# Editing a minibinder against a Rothia tetratricopeptide repeat protein

The target is a tetratricopeptide repeat protein from Rothia, or possibly one domain of it. All structures and outcomes here reflect how a prediction sees the interface, and none is measured.

Target sequence: MAEPNKPLEQMSAQERYNLGMSYFEEDRFDKAIKTWSTIRREEVDSKTYAWAQYNLGLAYDESGEIEQAITAWSRVHHNDDPKAYAWAQLNIGAAYYAQEDWEQAIAAWSNITRDDDPEAYARAQYNLGNTYKDQGNPKQAIKTWSNITRDDDPEAYARAQ

Starting design: MTRKEKLYLVWRFFNRLQYKADVRGDKEKAAEYRAIIARVYEAAGTDDDDAVPALLDLKREYE

Modelled complex:
């Protein structure tokens, strides 16, 4: 769906969410950003808001706007949706890590629990282990990698061994 | 670009492909992208100088 058949202000928040997804699927990140930025927390249920903010962060990141990506992902609260929270924190950590902000990367990845989402948890533990190794703490790295189970993420588990 | 920046670009590219595959329910493609992402994590944790160019080449194959 290349263009909507009515202006955004005449669309429901759910329609705007779906339109943003269509733009994102086509890698039209600027239009996805404009669309998803219109969605307010009070217009939708908490799960929809969480995933809208998560998606907005992805689009900002793809557009090279890393600080705005972090801001959008930070709007995702655990009570909104634990899975969306886990993936938002994973991406916040990755963004800080790419900026060499180890403290903030560790903080973000440490917020993720297995109960939030096993796959996000496994990736976070892998990243924490890598970061501890880079900091010259191989014993902590090994402890951290050993938290990953095959059921969490078989690919991460296999490589952590 | 630094080693970490190159790995971040590869990670972001395949993370986006995996997310799109998950949204459309394409479990085979999602698993394929997960496997590549795991290679990025492994490369981040090692000093293997050949891993990063191989992952960048792989990204180009999927572009």
């Amino acid at each position: 769906m290349a263009e909507p058949n009515k202006p955004l202000e005449q669309m429901s928040a759910q329609e705007r969410y779906n339109l943003g997804m269509s733009y994102f699927e086509e890698d039209r990140f600027d239009k996805a950003i404009k669309t998803w930025s219109t969605i307010r927390r009070e217009e939708v249920d908490s799960k929809t808001y969480a995933w809208a903010q998560y998606n907005l962060g992805l689009a900002y990141d793809e557009s090279g706007e890393i600080e705005q990506a972090i801001t959008a992902w930070s709007r995702v609260h655990h009570n909104d949706d634990p899975k969306a929270y886990a993936w938002a924190q994973l991406n916040i950590g990755a963004a800080y890590y790419a900026q060499e902000d180890w403290e903030q990367a560790i903080a973000a990845w440490s917020n993720i629990t297995r109960d939030d989402d096993p796959e996000a948890y496994a990736r976070a533990q892998y990243n924490l282990g890598n970061t501890y190794k880079d900091q010259g703490n191989p014993k902590q790295a090994i402890k951290t990698w050993s938290n990953i189970t095959r059921d969490d993420d078989p690919e991460a588990y296999a490589r952590a061994q | 670009m630094t080693r970490k920046e190159k790995l971040y670009l590869v990670w972001r590219f395949f993370n986006r492909l995996q997310y799109k595959a998950d949204v459309r329910g394409d479990k085979e493609k999602a698993a394929e992208y997960r496997a590549i992402i795991a290679r990025v994590y492994e490369a981040a944790g090692t000093d293997d100088d050949d891993a990063v160019p191989a992952l960048l080449d792989l990204k180009r194959e999927y572009e």

The 63-residue binder lays two helices against the target. On helix 1, Y8, W11 and Y19 supply aromatic packing, while K4, R12, R16 and K20 pair with acidic target residues. Helix 2 runs past the target's R123, Y126, K133 and R159. Each trial edits the parent, meaning the best design so far.

## 1. Q18H+G45Y

Binder Q18 hydrogen-bonds to target E119 and R123, and the G45 backbone to target K133. With Q18H+G45Y on the binder, predicted binding is far down against the parent. H18 only grazes its partners. Y45 reaches target Y97, N130 and D134, but binder K4 loses its salt bridge to D134, suggesting that the added bulk disturbs neighbouring contacts.

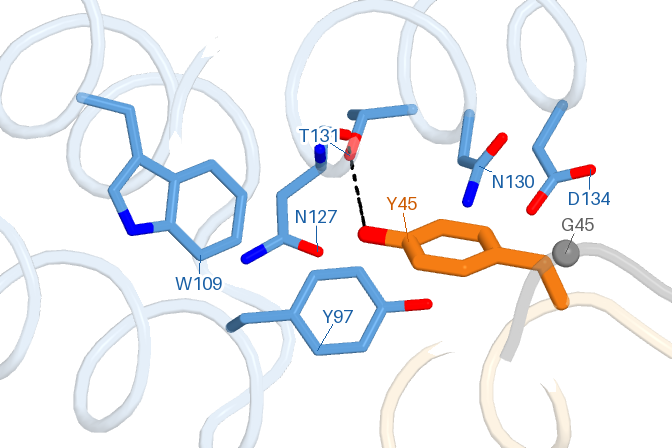
G45Y near target Y97, N130, T131 and D134, with the old residue gray, the new one orange and the target blue. Throughout, dashed lines are the polar contacts of just the one model drawn; the text follows the consensus of the predictions, so the two can differ.

## 2. R16W+Y19I+R34S+E42A

Binder R16 pairs with target D27 and E62, R34 with E119, and E42 with R159, while Y19 rests against target F24, Y54 and L58. After these edits, the binder is predicted to hold on far more loosely than the parent does. It cannot be placed reliably, so contacts offer no explanation, though removing several salt bridges together is plausibly costly.

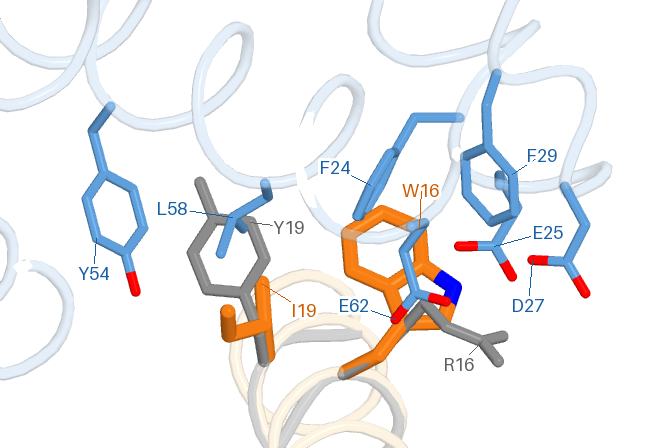
R16W and Y19I laid onto the parent's pose, near target F24, D27, Y54 and E62.

## 3. R24A+R34Q

Binder R24 only brushes target E25, whereas R34 forms a salt bridge with target E119. The variant's modelled grip is much looser than before. Its position on the target is uncertain. Losing the charge at 34 seems the likelier cause, but neither edit is tested alone.

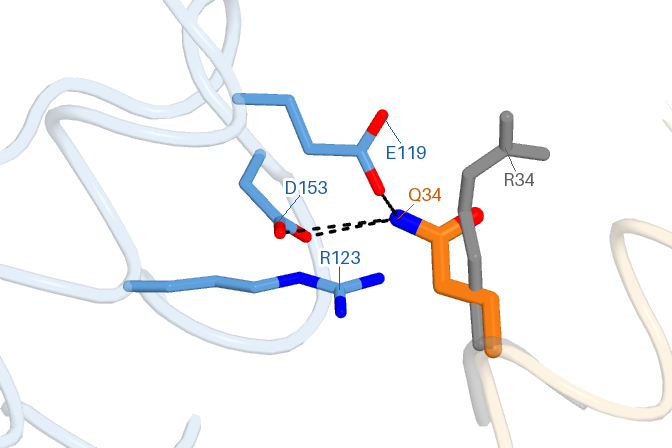
R34Q beside target E119, R123 and D153.

## 4. K20N+R34N

Binder K20 lies across target F24 and E25 and pairs with D27, and binder R34 pairs with E119. Introduce K20N+R34N and the result is a steep decline in predicted binding. N20 hardly reaches F24, while N34 hydrogen-bonds to target R123 and D153. Short, neutral amides probably substitute poorly for long, positive side chains facing acids.

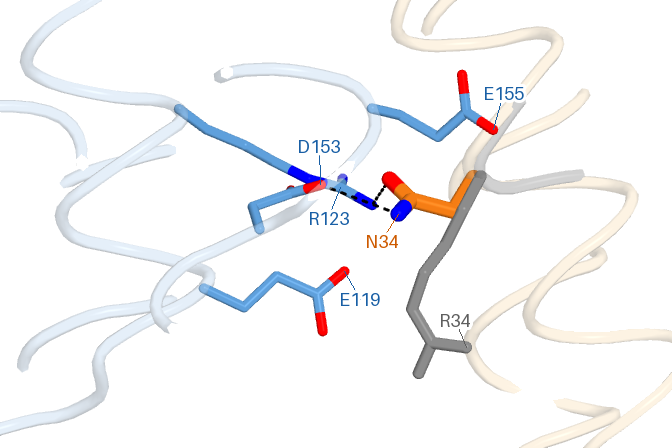
R34N among target E119, R123, D153 and E155.

## 5. W11M+G45S

Binder W11 covers target N91 and A94, and the G45 backbone bonds to target K133. W11M+G45S makes computed binding weaker. S45 keeps that bond and adds one to target Y126, but M11 barely reaches A94. The loss of ring packing may outweigh the new hydrogen bond.

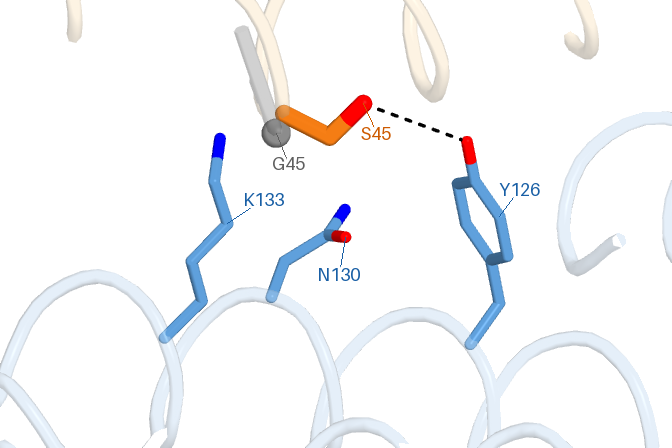
G45S with target Y126, N130 and K133.

## 6. R12K+Y19R

Binder R12 pairs with target D61 and E62, while Y19 sits among target F24, Y54, N55 and L58. With R12K+Y19R, the binder appears in the prediction to bind about as tightly, and the parent stays. K12 retains D61. R19 still bonds to N55 and lies along target W51, Y54 and L58, so its long side chain may stand in for the ring.

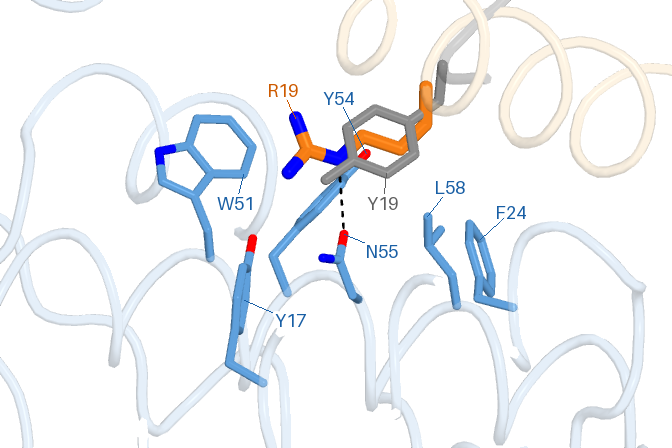
Y19R among target F24, W51, Y54, N55 and L58.

## 7. A44T+G45D

Binder A44 skims target N130 and D134, next to the G45 bond to target K133. A44T+G45D sends predicted binding down against the parent. T44 meets target Y97 and D45 pairs with K133, but binder K4 loses its bridge to D134 and binder Y41 its backbone bond to N130. Larger residues here may shift the helix.

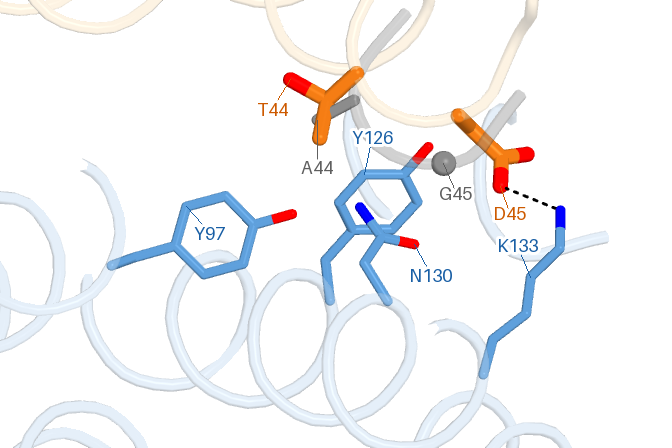
A44T and G45D near target Y97, N130 and K133.

## 8. V23Y+P53V

Binder V23 touches target M21, while P53, in helix 3, has no lasting target contact. After V23Y+P53V, the binder is expected to hold on more tightly than the parent does, and both edits carry forward. Y23 still meets M21 and V53 stays off the interface, so the contacts leave the gain unexplained. Broader coverage of the methionine or a steadier helix without proline could contribute.

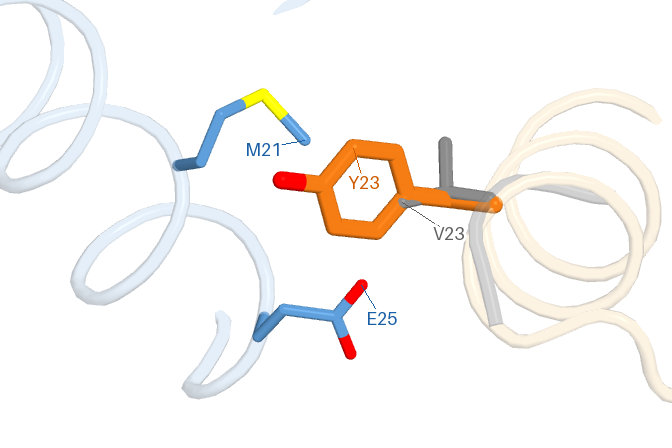
V23Y beside target M21 and E25.

## 9. Y8F+R12K+Y19I+Y23R

Binder Y8 and R12 both bond to target D61, Y19 bonds to target N55, and Y23 covers target M21. This variant's predicted grip is far looser than before. No dependable pose emerges. R12K is tolerated alongside Y19R in trial 6, so suspicion falls on the tyrosine replacements, including the loss of the hydroxyls at 8 and 19.

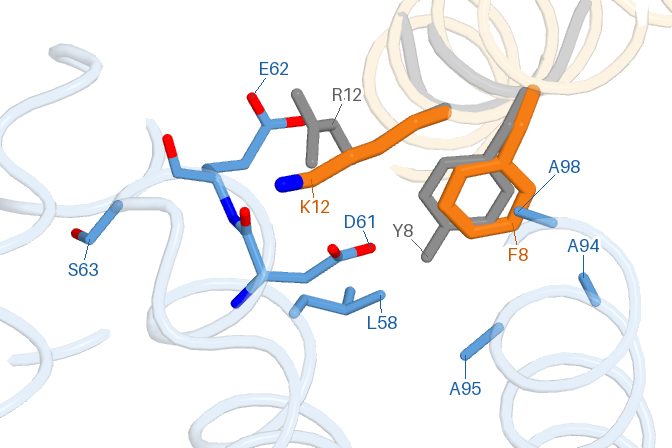
Y8F and R12K laid onto the parent's pose, near target D61, E62, A94 and A98.

## 10. Y8T+Q18E+A35Y+Y41H

Binder Y8 contacts target D61, A94, A95 and A98, and Q18 bonds to target E119 and R123. Binder A35 touches target E155, and Y41 spans target R123, Y126 and N127. Introducing these edits brings a large decline in computed binding. T8 makes only glancing contact, Y35 finds no steady partner, and H41 loses N127. E18 pairs with R123 but sits near the like-charged E119. Poorer packing and repulsion may both matter.

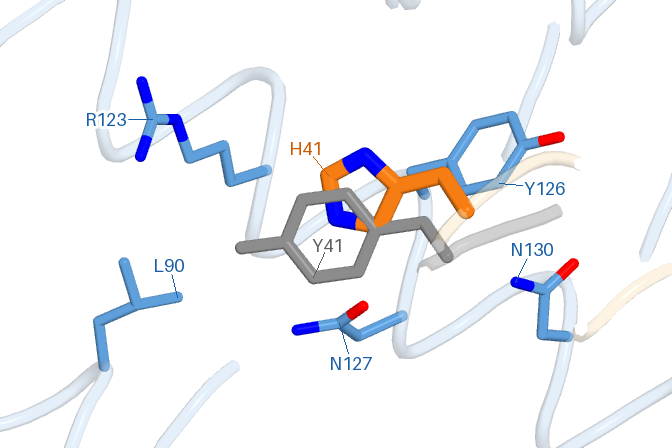
Y41H with target R123, Y126, N127 and N130.

## 11. A38G+E42K

Binder A38 rests on target E155 and R159, and E42 forms a salt bridge with that arginine. A38G+E42K makes predicted binding much weaker. G38 bonds to R159 through its backbone, and K42 touches it without the bridge. The reversed charge probably suits the arginine poorly, and glycine may loosen helix 2.

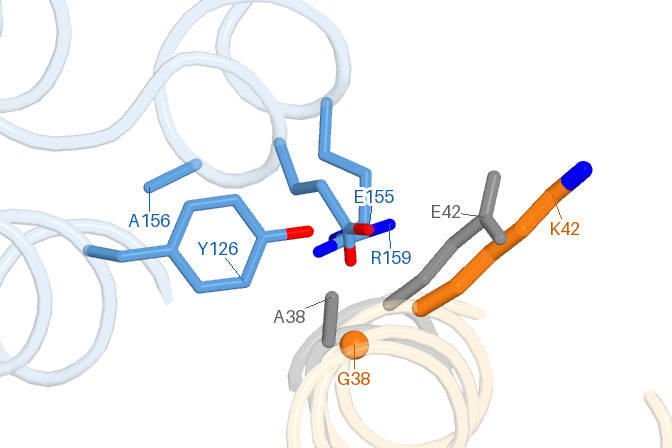
A38G and E42K near target Y126, E155 and R159.

## 12. K20H+Y23W

Binder K20 engages target F24, E25 and D27, and Y23 lies on target M21. With K20H+Y23W, the modelled binder appears to bind far less tightly. W23 keeps M21, and H20 touches M21 and F24 but loses the bonds to E25 and D27. Binder Y19 also leaves F24. As in trial 4, the missing lysine is a plausible cause.

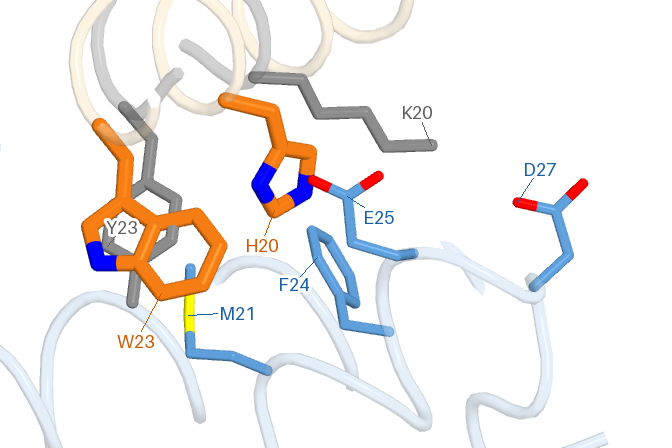
K20H and Y23W beside target M21, F24, E25 and D27.

## 13. K4E+A44N

Binder K4 lies against target Y97 and W102 and pairs with D134, while A44 skims target N130. With K4E+A44N on the binder, computed binding is down against the parent. N44 bonds to Y97, but E4 gives up W102 and D134 and approaches target E100. An acid likely fits poorly between these acidic neighbours.

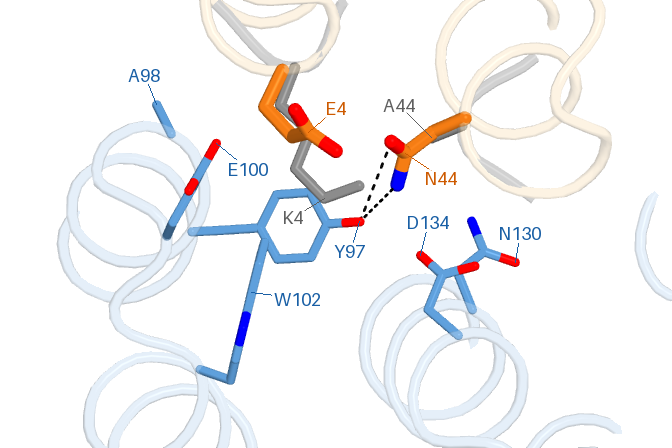
K4E and A44N among target Y97, E100, W102 and D134.

## 14. Y8W+R24K+R39S+Y41L

Binder Y8 bonds to target D61, R24 has no steady partner, R39 touches target R159, and Y41 spans target R123, Y126 and N127. After these edits, the predicted hold is far looser than the parent's. K24 meets target E25, S39 scarcely reaches R159, and L41 rests on Y126. W8 leaves D61 for target Y97, W109 and N127, while binder R12 loses its bridge to target E62. Tryptophan may be too large for the tyrosine's site.

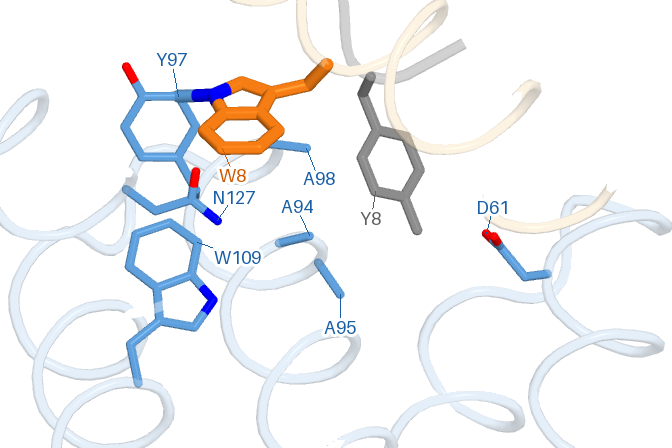
Y8W with target D61, A94, Y97, W109 and N127.

## 15. F13L+Y41L

Binder F13 makes no lasting target contact, while Y41 covers target R123, Y126 and N127. The variant's computed grip is tighter than before, and it becomes the parent. L41 keeps Y126 and the backbone bond to target N130. Binder N15 switches from R123 to target N91, Y19 gains target W51, and K20 bonds to the target F24 backbone. Helix 1 may be seating better, through either edit. Y41L alone probably does not explain trial 14.

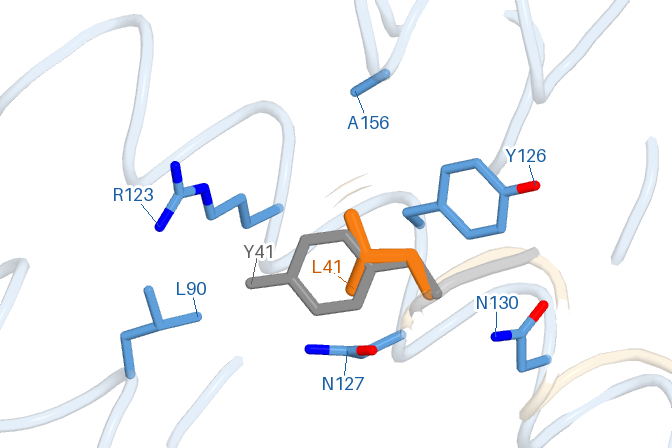
Y41L near target R123, Y126, N127 and N130.

## 16. L41R+G45D

Binder L41 rests on target Y126, and the G45 backbone bonds to target K133. Introduce L41R+G45D and predicted binding declines. R41 pairs with target D153 and D45 with K133, but R41 also sits close to target R123. That repulsion, the loss of glycine, or both may outweigh the new salt bridges.

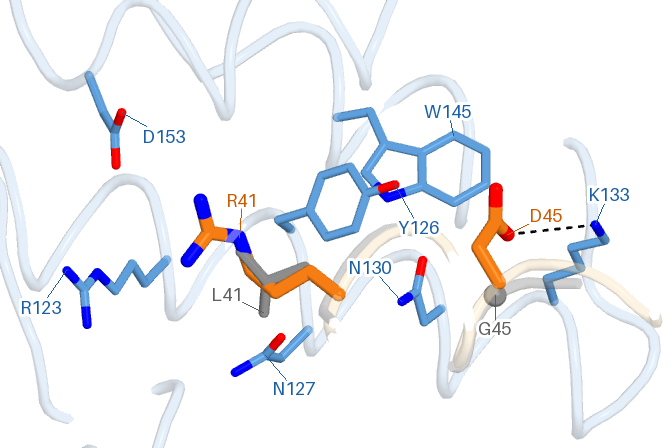
L41R and G45D among target R123, Y126, K133 and D153.

## 17. W11Y+Q18F+K27E+L41E

Binder W11 covers target L90, N91 and A94, and Q18 bonds to target E119 and R123. Binder K27 has no steady partner, and L41 touches target Y126. These edits make predicted binding stronger, and all carry forward. Y11 hydrogen-bonds to N91, F18 meets target W87, and E41 pairs with target R123 and R159, while E27 stays off the interface. Better charge matching and new aromatic packing are likely contributors, though no edit is isolated.

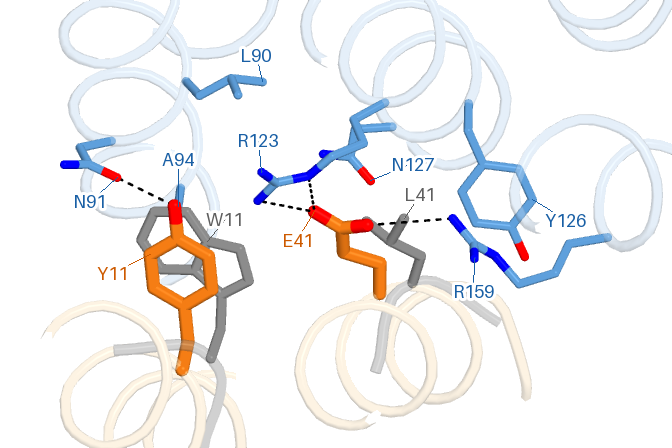
L41E and W11Y with target N91, A94, R123, Y126 and R159.

## 18. K20R+E41D+E42D+G45D

Binder K20 pairs with target D27, and E41 with target R123 and R159. Binder E42 touches R159, and G45 bonds to target K133. With these edits, the modelled binder appears to bind less tightly, so the parent stays. R20 keeps D27 and D42 pairs with R159, but D41 loses target R159 and N127. D45 pairs with K133 yet sits near the acidic target D134. Shorter reach at 41 and repulsion at 45 could explain the drop.

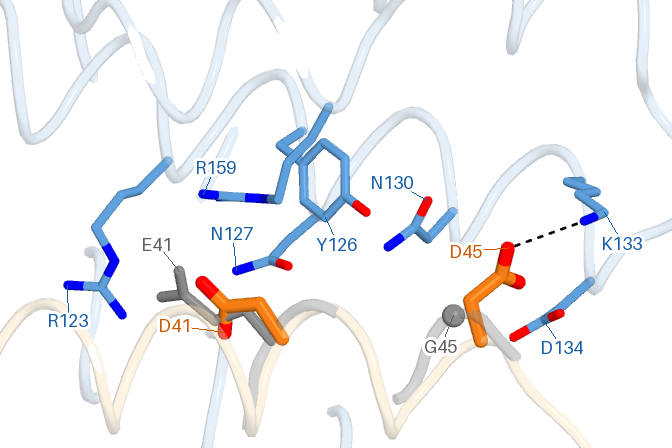
E41D and G45D near target R123, N127, K133, D134 and R159.

## The final design

The best design comes from trial 17 and is predicted to bind far better than the start. It carries W11Y+F13L+Q18F+V23Y+K27E+Y41E+P53V.

Final design: MTRKEKLYLVYRLFNRLFYKADYRGDEEKAAEYRAIIARVEEAAGTDDDDAVVALLDLKREYE

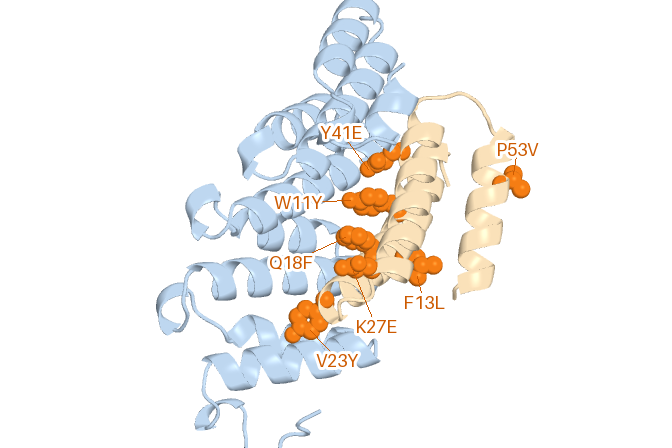
The final complex, with the target pale blue, the binder pale orange and side chains that differ from the start as orange spheres.

## What this target wants from a binder

Every trial combines edits, so preferences at single positions are inferences. The predictions favor long, positive side chains at binder positions 4, 12, 16, 20 and 34, facing the target's D134, D61, E62, D27 and E119. They also favor aromatics along helix 1: Y8 at target D61 and the nearby alanines, Y11 at target N91, F18 on target W87, Y19 beside target Y54 and N55, and Y23 on target M21. Lysine at 12 and arginine at 19 are tolerated together.

On helix 2, the predictions favor glutamate at 41, long enough to reach both target R123 and R159, with an acid at 42 and glycine at 45. They argue against reversing the charge at 4 or 42, putting neutral residues at 20 or 34, using isoleucine at 19, and replacing Y8 or G45, even when the replacement makes new contacts.